Fitting a helical minibinder to a Salmonella tail fiber assembly protein

A helical surface on which alanines alternate with long, charged side chains poses a double problem: a binder must cover small nonpolar patches while leaving the neighbouring charges either solvated or paired. The tail fiber assembly protein of Salmonella enterica presents such a surface, rich in glutamate, to a minibinder of 73 residues. All structures and changes in binding described here are computed predictions, and none has been measured.

The target sequence is: RSSDLMQGQVDGKYIEHRKGGPVLVEHREYTPEELVAQAEARKAELLAEAESVIAPLARAVKLKIATDEEIKRLEAWELYSVMVNRVDTANPDWPEKPAQI

The starting binder is: SLEEALEAVRRMRELNEAQFELSMRELAENAGDMTPAQAAIGKKVIEAKFKLRQLQLKRAEEDLEEEAAEQQQ

Modelled complex:
């Protein structure tokens, strides 16, 4: 999908989409349904990002080779993941990502 | 023209469906290297992006159909 610019360019006299989606669909006034769908997509993406950080750190802990810093980072990202999962997509309040270590 | 714009939006909806199918296939091909949690989250990302894109394109199609109807008297 991120590489779908060629499809948009083929139909480009009506629709252009690059970064952030197609021009025709990006109205200034989003409907409540569109806002919920946007929040659902963001929530899924944030959970995927958190999982990518968590998985290797959890493995290091399981193998008993994690450093103290890796343990703290794991705990911070696990908390973040829980908080993101609880976000109400009808009224989203996004938690701050953990500080990088 | 409006007719060309409508055809383009309808084609974009079809391409979104094809992209969804491709993304799901790629997820399945990579599942052996994933935990169940990673696979489930990956599926949710694909589904959420598909749903959002379809909503945006459906609204664009409806707006164009409305404009075309006004042109037809």
């Amino acid at each position: 999908r991120s590489s779908d610019l060629m499809q948009g360019q083929v139909d480009g006299k009506y629709i252009e989409h690059r970064k952030g989606g197609p021009v025709l669909v990006e109205h200034r006034e989003y409907t409540p349904e569109e806002l919920v769908a946007q929040a659902e997509a963001r929530k899924a993406e944030l959970l995927a990002e958190a999982e990518s950080v968590i998985a290797p750190l959890a493995r290091a802990v399981k193998l008993k080779i994690a450093t103290d810093e890796e343990i703290k980072r794991l705990e911070a990202w696990e908390l973040y993941s829980v908080m993101v999962n609880r976000v109400d997509t009808a009224n989203p309040d996004w938690p701050e990502k953990p500080a990088q270590i | 023209s409006l007719e060309e714009a409508l055809e383009a939006v309808r084609r974009m909806r079809e391409l979104n469906e094809a992209q969804f199918e491709l993304s799901m296939r790629e997820l399945a091909e990579n599942a052996g290297d994933m935990t169940p949690a990673q696979a489930a989250i990956g599926k949710k990302v694909i589904e959420a992006k598909f749903k959002l894109r379809q909503l945006q394109l459906k609204r664009a199609e409806e707006d164009l159909e409305e404009e075309a109807a006004e042109q037809q008297q």

The binder initially engages mainly through its second helix. Its I41, V45, A48 and L52 follow the target helix from E51 back to A37, while its K49, K51 and R59 pair with target E45, E40 and E34, respectively. Each step applies mutations chosen by a script to the incumbent, the best design so far.

Step 1 changes M to Q at position 12, R to Q at 13, R to V at 53 and Q to K at 56. M12 rests on target I15, Q56 grazes target E34 and Q38, and neither arginine has a lasting contact. Predicted binding is essentially unchanged, and the incumbent stays. The I15 contact disappears, suggesting that it matters little, while K56 remains peripheral.

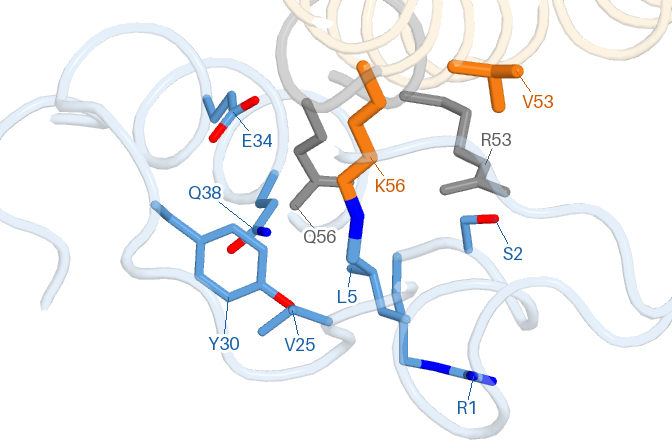
Q to K at 56 and R to V at 53 near target Y30, E34 and Q38, with old side chains gray, new ones orange and target residues blue. The close-ups each come from a single predicted structure, whose polar contacts are dashed; only those that persist from model to model count as bonds in the text.

Step 2 changes K to R at position 44 and A to D at 60, both in the second helix. K44 only brushes target A44, and A60 has no partner. The design is predicted to bind better and becomes the incumbent. In a shifted pose, R44 lies against A44, though close to the positive target K43, and D60 forms a salt bridge with target R28. Either the packing or the charge pair could explain the gain.

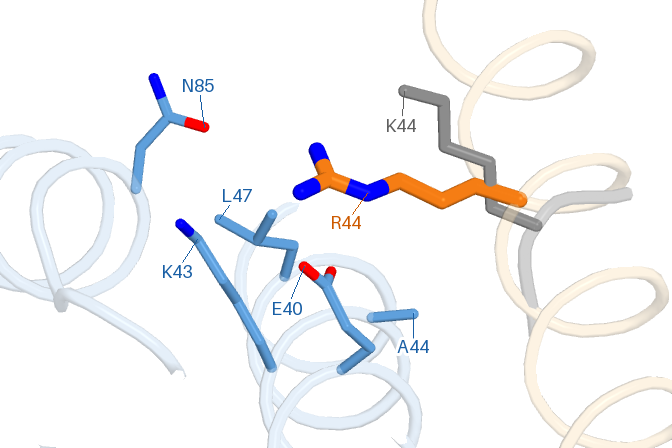
K to R at 44, with target E40, K43, A44 and L47.

Step 3 introduces R to V at position 44, L to K at 55, Q to L at 56 and D to W at 60. The old residues meet target A44, E33, R28 (through a backbone hydrogen bond) and R28 again, respectively. The set is predicted to be harmful and is discarded. K55 and L56 find contacts around target E34, but V44 hardly reaches A44, and positions 56, 59 and 60 lose their interactions with R28. These losses probably outweigh the new packing.

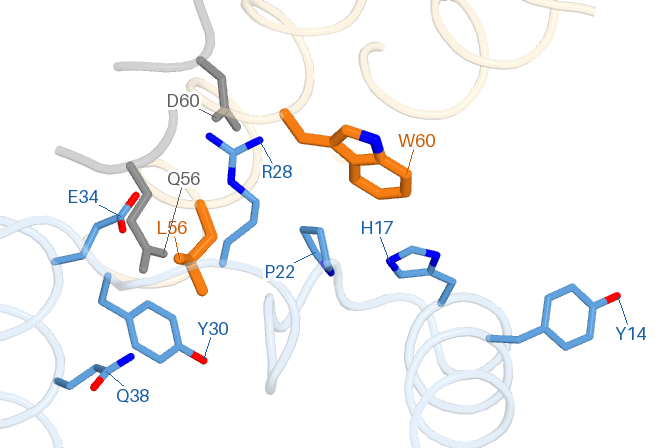
Q to L at 56 and D to W at 60, with target R28, Y30 and E34.

Step 4 changes L to V at position 52, which sits on target A37 and Q38, and Q to R at 56, which has the backbone hydrogen bond to target R28. The pair is predicted to be helpful and is carried forward. V52 keeps the same partners, and R56 merely skims target E34. Elsewhere, binder I41, R44 and L55 gain contacts with target A44, E40 and E34, so the smaller valine may let the helices settle together.

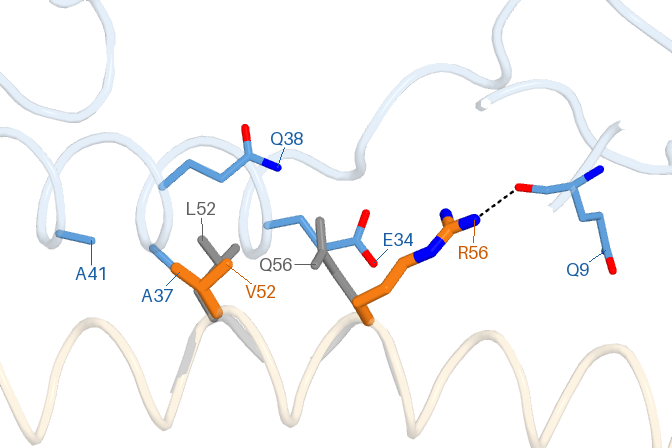
L to V at 52 and Q to R at 56 near target E34, A37 and Q38, with the old binder overlaid on the new pose.

Step 5 combines V to I at position 52, over target A37 and Q38, with E to D at 66, outside the interface. This design is predicted to bind far worse and is dropped. I52 contacts target E34 and A37, and binder I41 loses target A44. Plausibly, even an added methyl group disturbs the fit here, although the mutation is not tested alone.

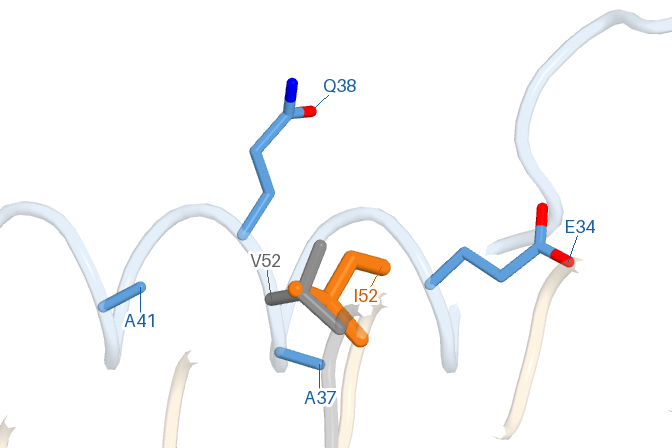
V to I at 52, with target E34, A37, Q38 and A41.

Step 6 alters residues with no persistent target contact: R to M at position 13, L to A at 22, D to Q at 33 and P to K at 36. They are predicted to be harmless but bring no advantage, and are not kept. The replacements also stay clear of the target, though the pose moves and binder I41 leaves target A44.

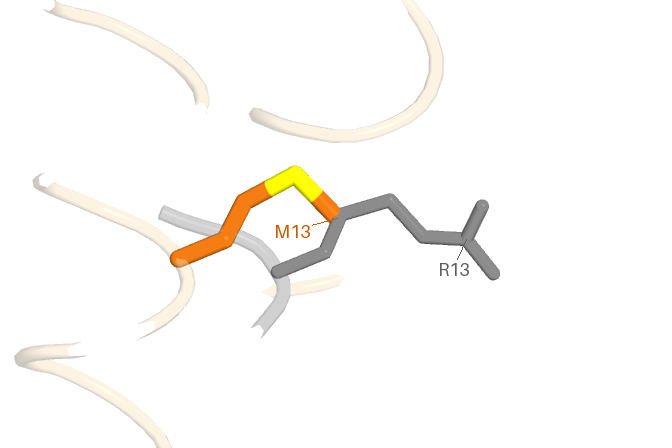
R to M at 13, with no target residue near enough to draw.

Step 7 changes E to V at position 14 and K to A at 43, neither of which engages the target. Predicted binding stays level, so the incumbent stands. The pose shifts, but both positions remain out of contact, which likely explains their tolerance.

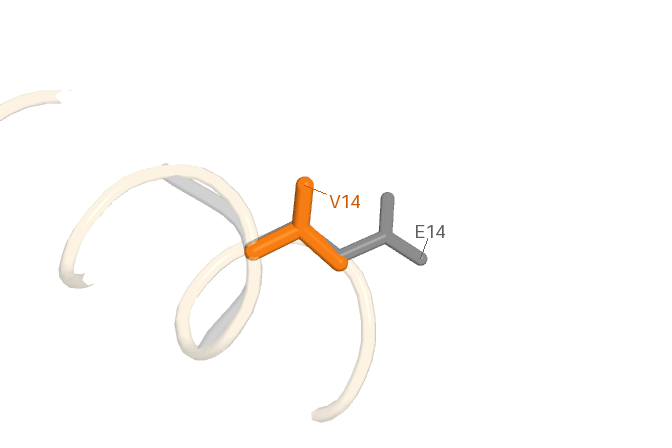
E to V at 14, with the old binder overlaid on the new pose and no target residue nearby.

Step 8 changes R to Q at position 59 and E to Q at the noncontacting position 70. R59 pairs with target E34 but also lies against the like charge of target R28. The predicted effect is neutral, and neither mutation is retained. Q59 still touches R28, while binder R56 takes over both the E34 salt bridge and the proximity to R28, apparently compensating.

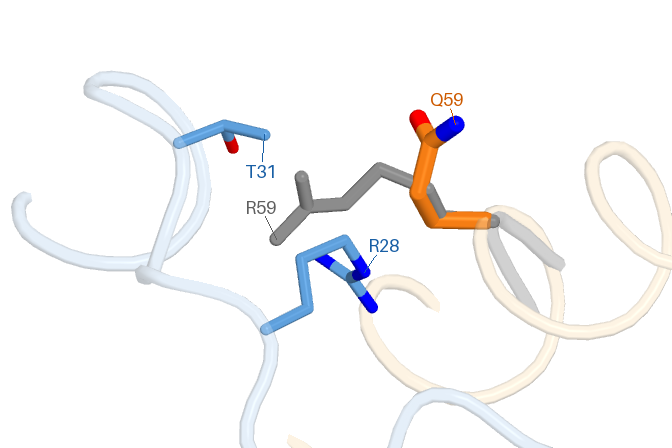
R to Q at 59 near target R28 and T31, with the old binder overlaid on the new pose.

Step 9 changes V to L at position 52, facing target A37 and Q38, and Q to R at 54, which has no partner. The result is predicted to bind worse and is set aside. L52 keeps those neighbours and R54 finds none, but the binder moves. Despite some new contacts, its I41 loses target A44 and L47, and its K51 replaces R44 in pairing with target E40. This again suggests that bulk at 52 alters how the whole helix sits.

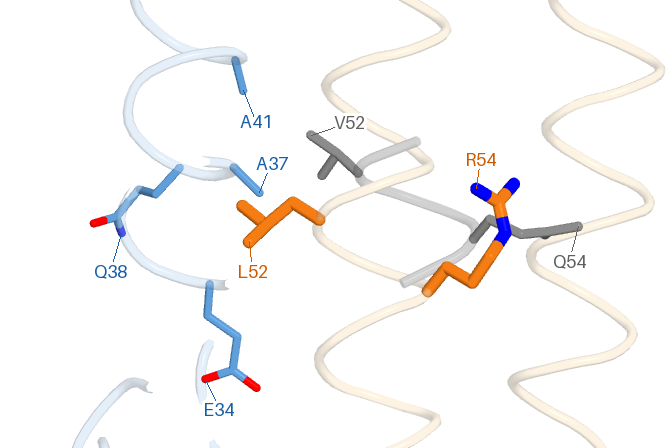
V to L at 52 and Q to R at 54, with target E34, A37, Q38 and A41.

Step 10 makes A to K at position 37, V to R at 45, L to Y at 55 and E to T at 70. Binder A37 grazes target E51, V45 covers target A44 and E45, L55 meets target E33 and E34, and E70 is free. The combination is predicted to be very harmful and is rejected. K37 and R45 form salt bridges with E51 and E45, yet the pose changes and binder R44 loses target E40. The larger residues at 45 and 55 may cost more in fit than the new charge pairs return.

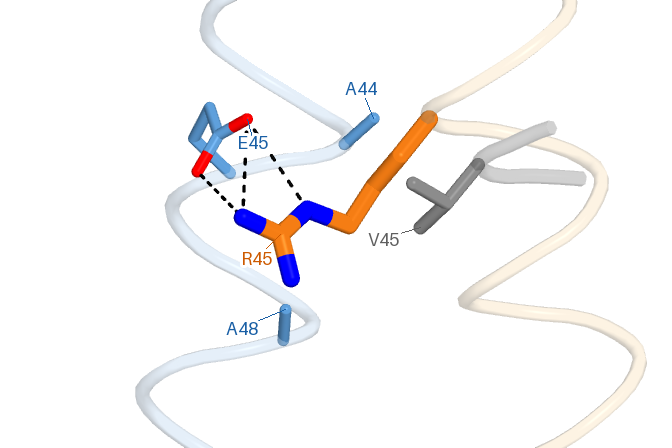
V to R at 45, with target A44, E45 and A48.

Step 11 changes A to R at position 37, R to Y at 44, L to F at 64 and E to N at 70. Binder A37 scarcely reaches target E51; R44 rests on target A44, between the opposite charge of E40 and the like charge of K43; the others make no contact. The design is predicted to bind better and becomes the incumbent. R37 pairs with E51 and hydrogen bonds to target S81, while Y44 spreads across target E40, K43, A44 and L47. A neutral ring can cover these side chains without repelling K43, but its contribution cannot be separated from that of R37.

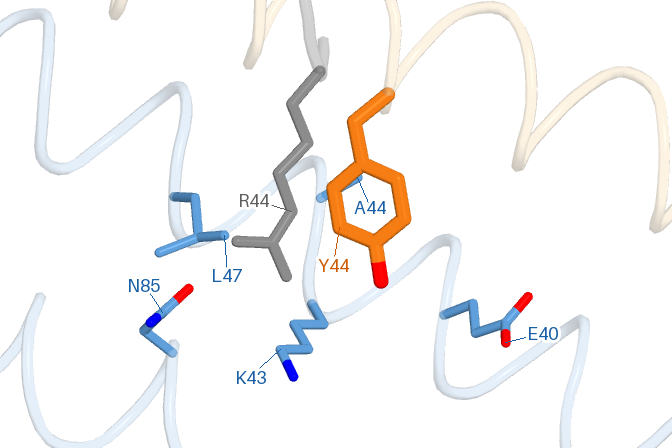
R to Y at 44, with target E40, K43, A44 and L47.

Step 12 changes A to K at position 48, seated against target E40 and A41, and F to L at the noncontacting position 64. The pair is predicted to be harmful and is not adopted. K48 gains a salt bridge with E40, but binder Y44 loses its packing there, suggesting that the lysine competes for space.

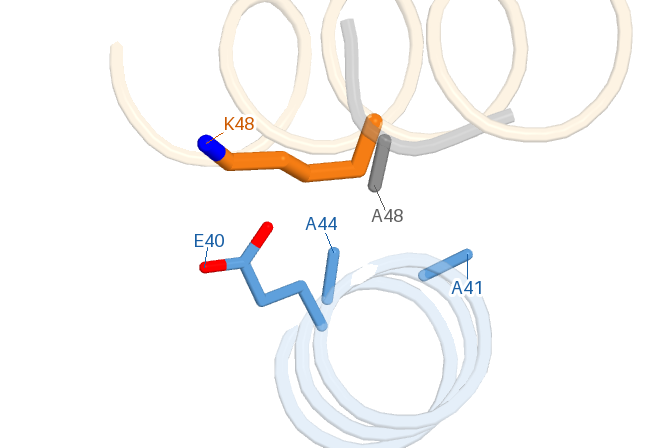
A to K at 48, with target E40, A41 and A44.

Step 13 couples R to V at position 53 with F to L at 64, both without target partners. These mutations are predicted to be harmless, and the incumbent is unchanged. Neither creates a contact, which points to K48 as the likely cause of the preceding loss.

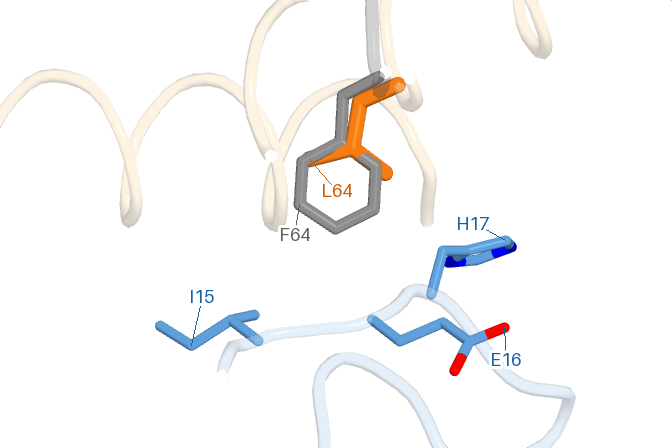
F to L at 64, with target I15, E16 and H17.

Step 14 introduces Y to D at position 44, L to Y at 55, R to K at 56 and F to L at 64. Y44 covers the patch around target A44, L55 touches target E33 and E34, R56 lies near target R28, and F64 is free. The design is predicted to bind far worse and is discarded. Y55 adds target A37, but D44 hardly touches A44, and binder K49 loses its salt bridge to target E45. Replacing a broad ring with a short acid near target E40 is a plausible cause, though Y55 may contribute.

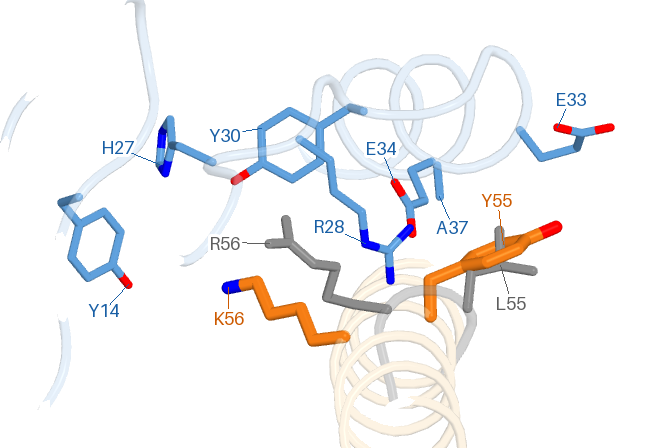
L to Y at 55 and R to K at 56, with target R28, E33, E34 and A37.

Step 15 changes F to L at position 64 and E to A at 67, neither in steady contact. Predicted binding is about the same, and the incumbent remains. L64 now reaches target I15, while binder R59 loses packing against target E34. Together with step 13, this suggests that F64 contributes little to the gain in step 11.

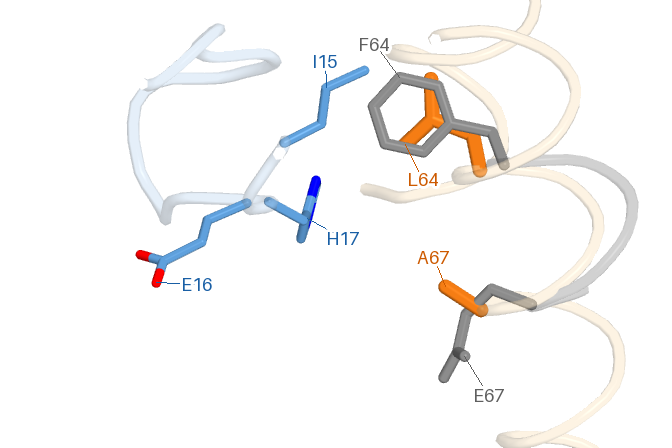
F to L at 64 and E to A at 67, with target I15, E16 and H17.

Step 16 changes A to K at position 48, against target E40 and A41, and Q to K at 54, off the interface. The design is predicted to bind far worse and is rejected. No reliable arrangement of the complex emerges, so contacts cannot explain the loss, although crowding at 48 would agree with step 12.

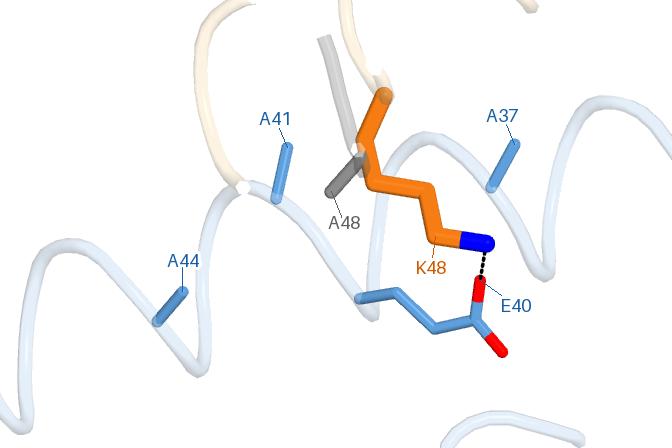
A to K at 48, with target A37, E40, A41 and A44.

The best design overall is that of step 11, carrying R37, Y44, V52, R56, D60, F64 and N70. It is predicted to bind far better than the start, and its interface is modelled with confidence.

Its sequence is: SLEEALEAVRRMRELNEAQFELSMRELAENAGDMTPRQAAIGKYVIEAKFKVRQLRLKRDEEDFEEEAANQQQ

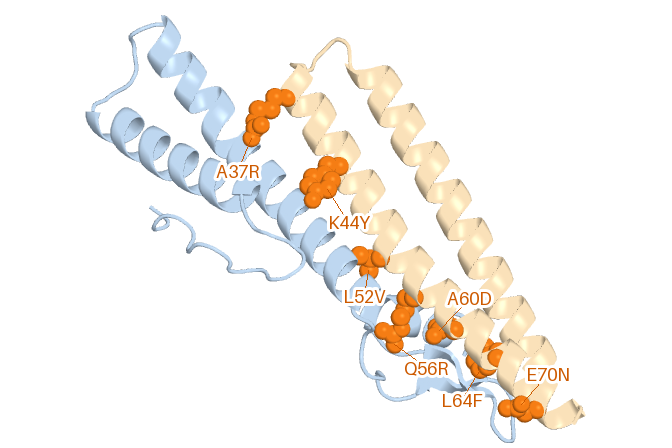
The final complex, with the target pale blue, the binder pale orange and side chains that differ from the start as orange spheres.

The predictions favor a binder helix with a compact nonpolar centre: I41 against target L47 and A48, V45 on target A44, A48 against target E40 and A41, and V52 on target A37 and Q38. Beside these, the best design places a broad aromatic residue at 44 and leucine at 55. Complementary charges surround the centre, with binder R37, K49 and R59 meeting target E51, E45 and E34, and binder D60 meeting target R28. The E34 partner can apparently come from either 56 or 59.

The predictions disfavor designs with larger residues at 45, 48, 52 or 55, or short ones such as valine or aspartate at 44, although each of these mutations comes with others. Changes confined to positions away from the interface matter little. On this surface, an extra salt bridge is not expected to help if it disturbs the close fit of the helices.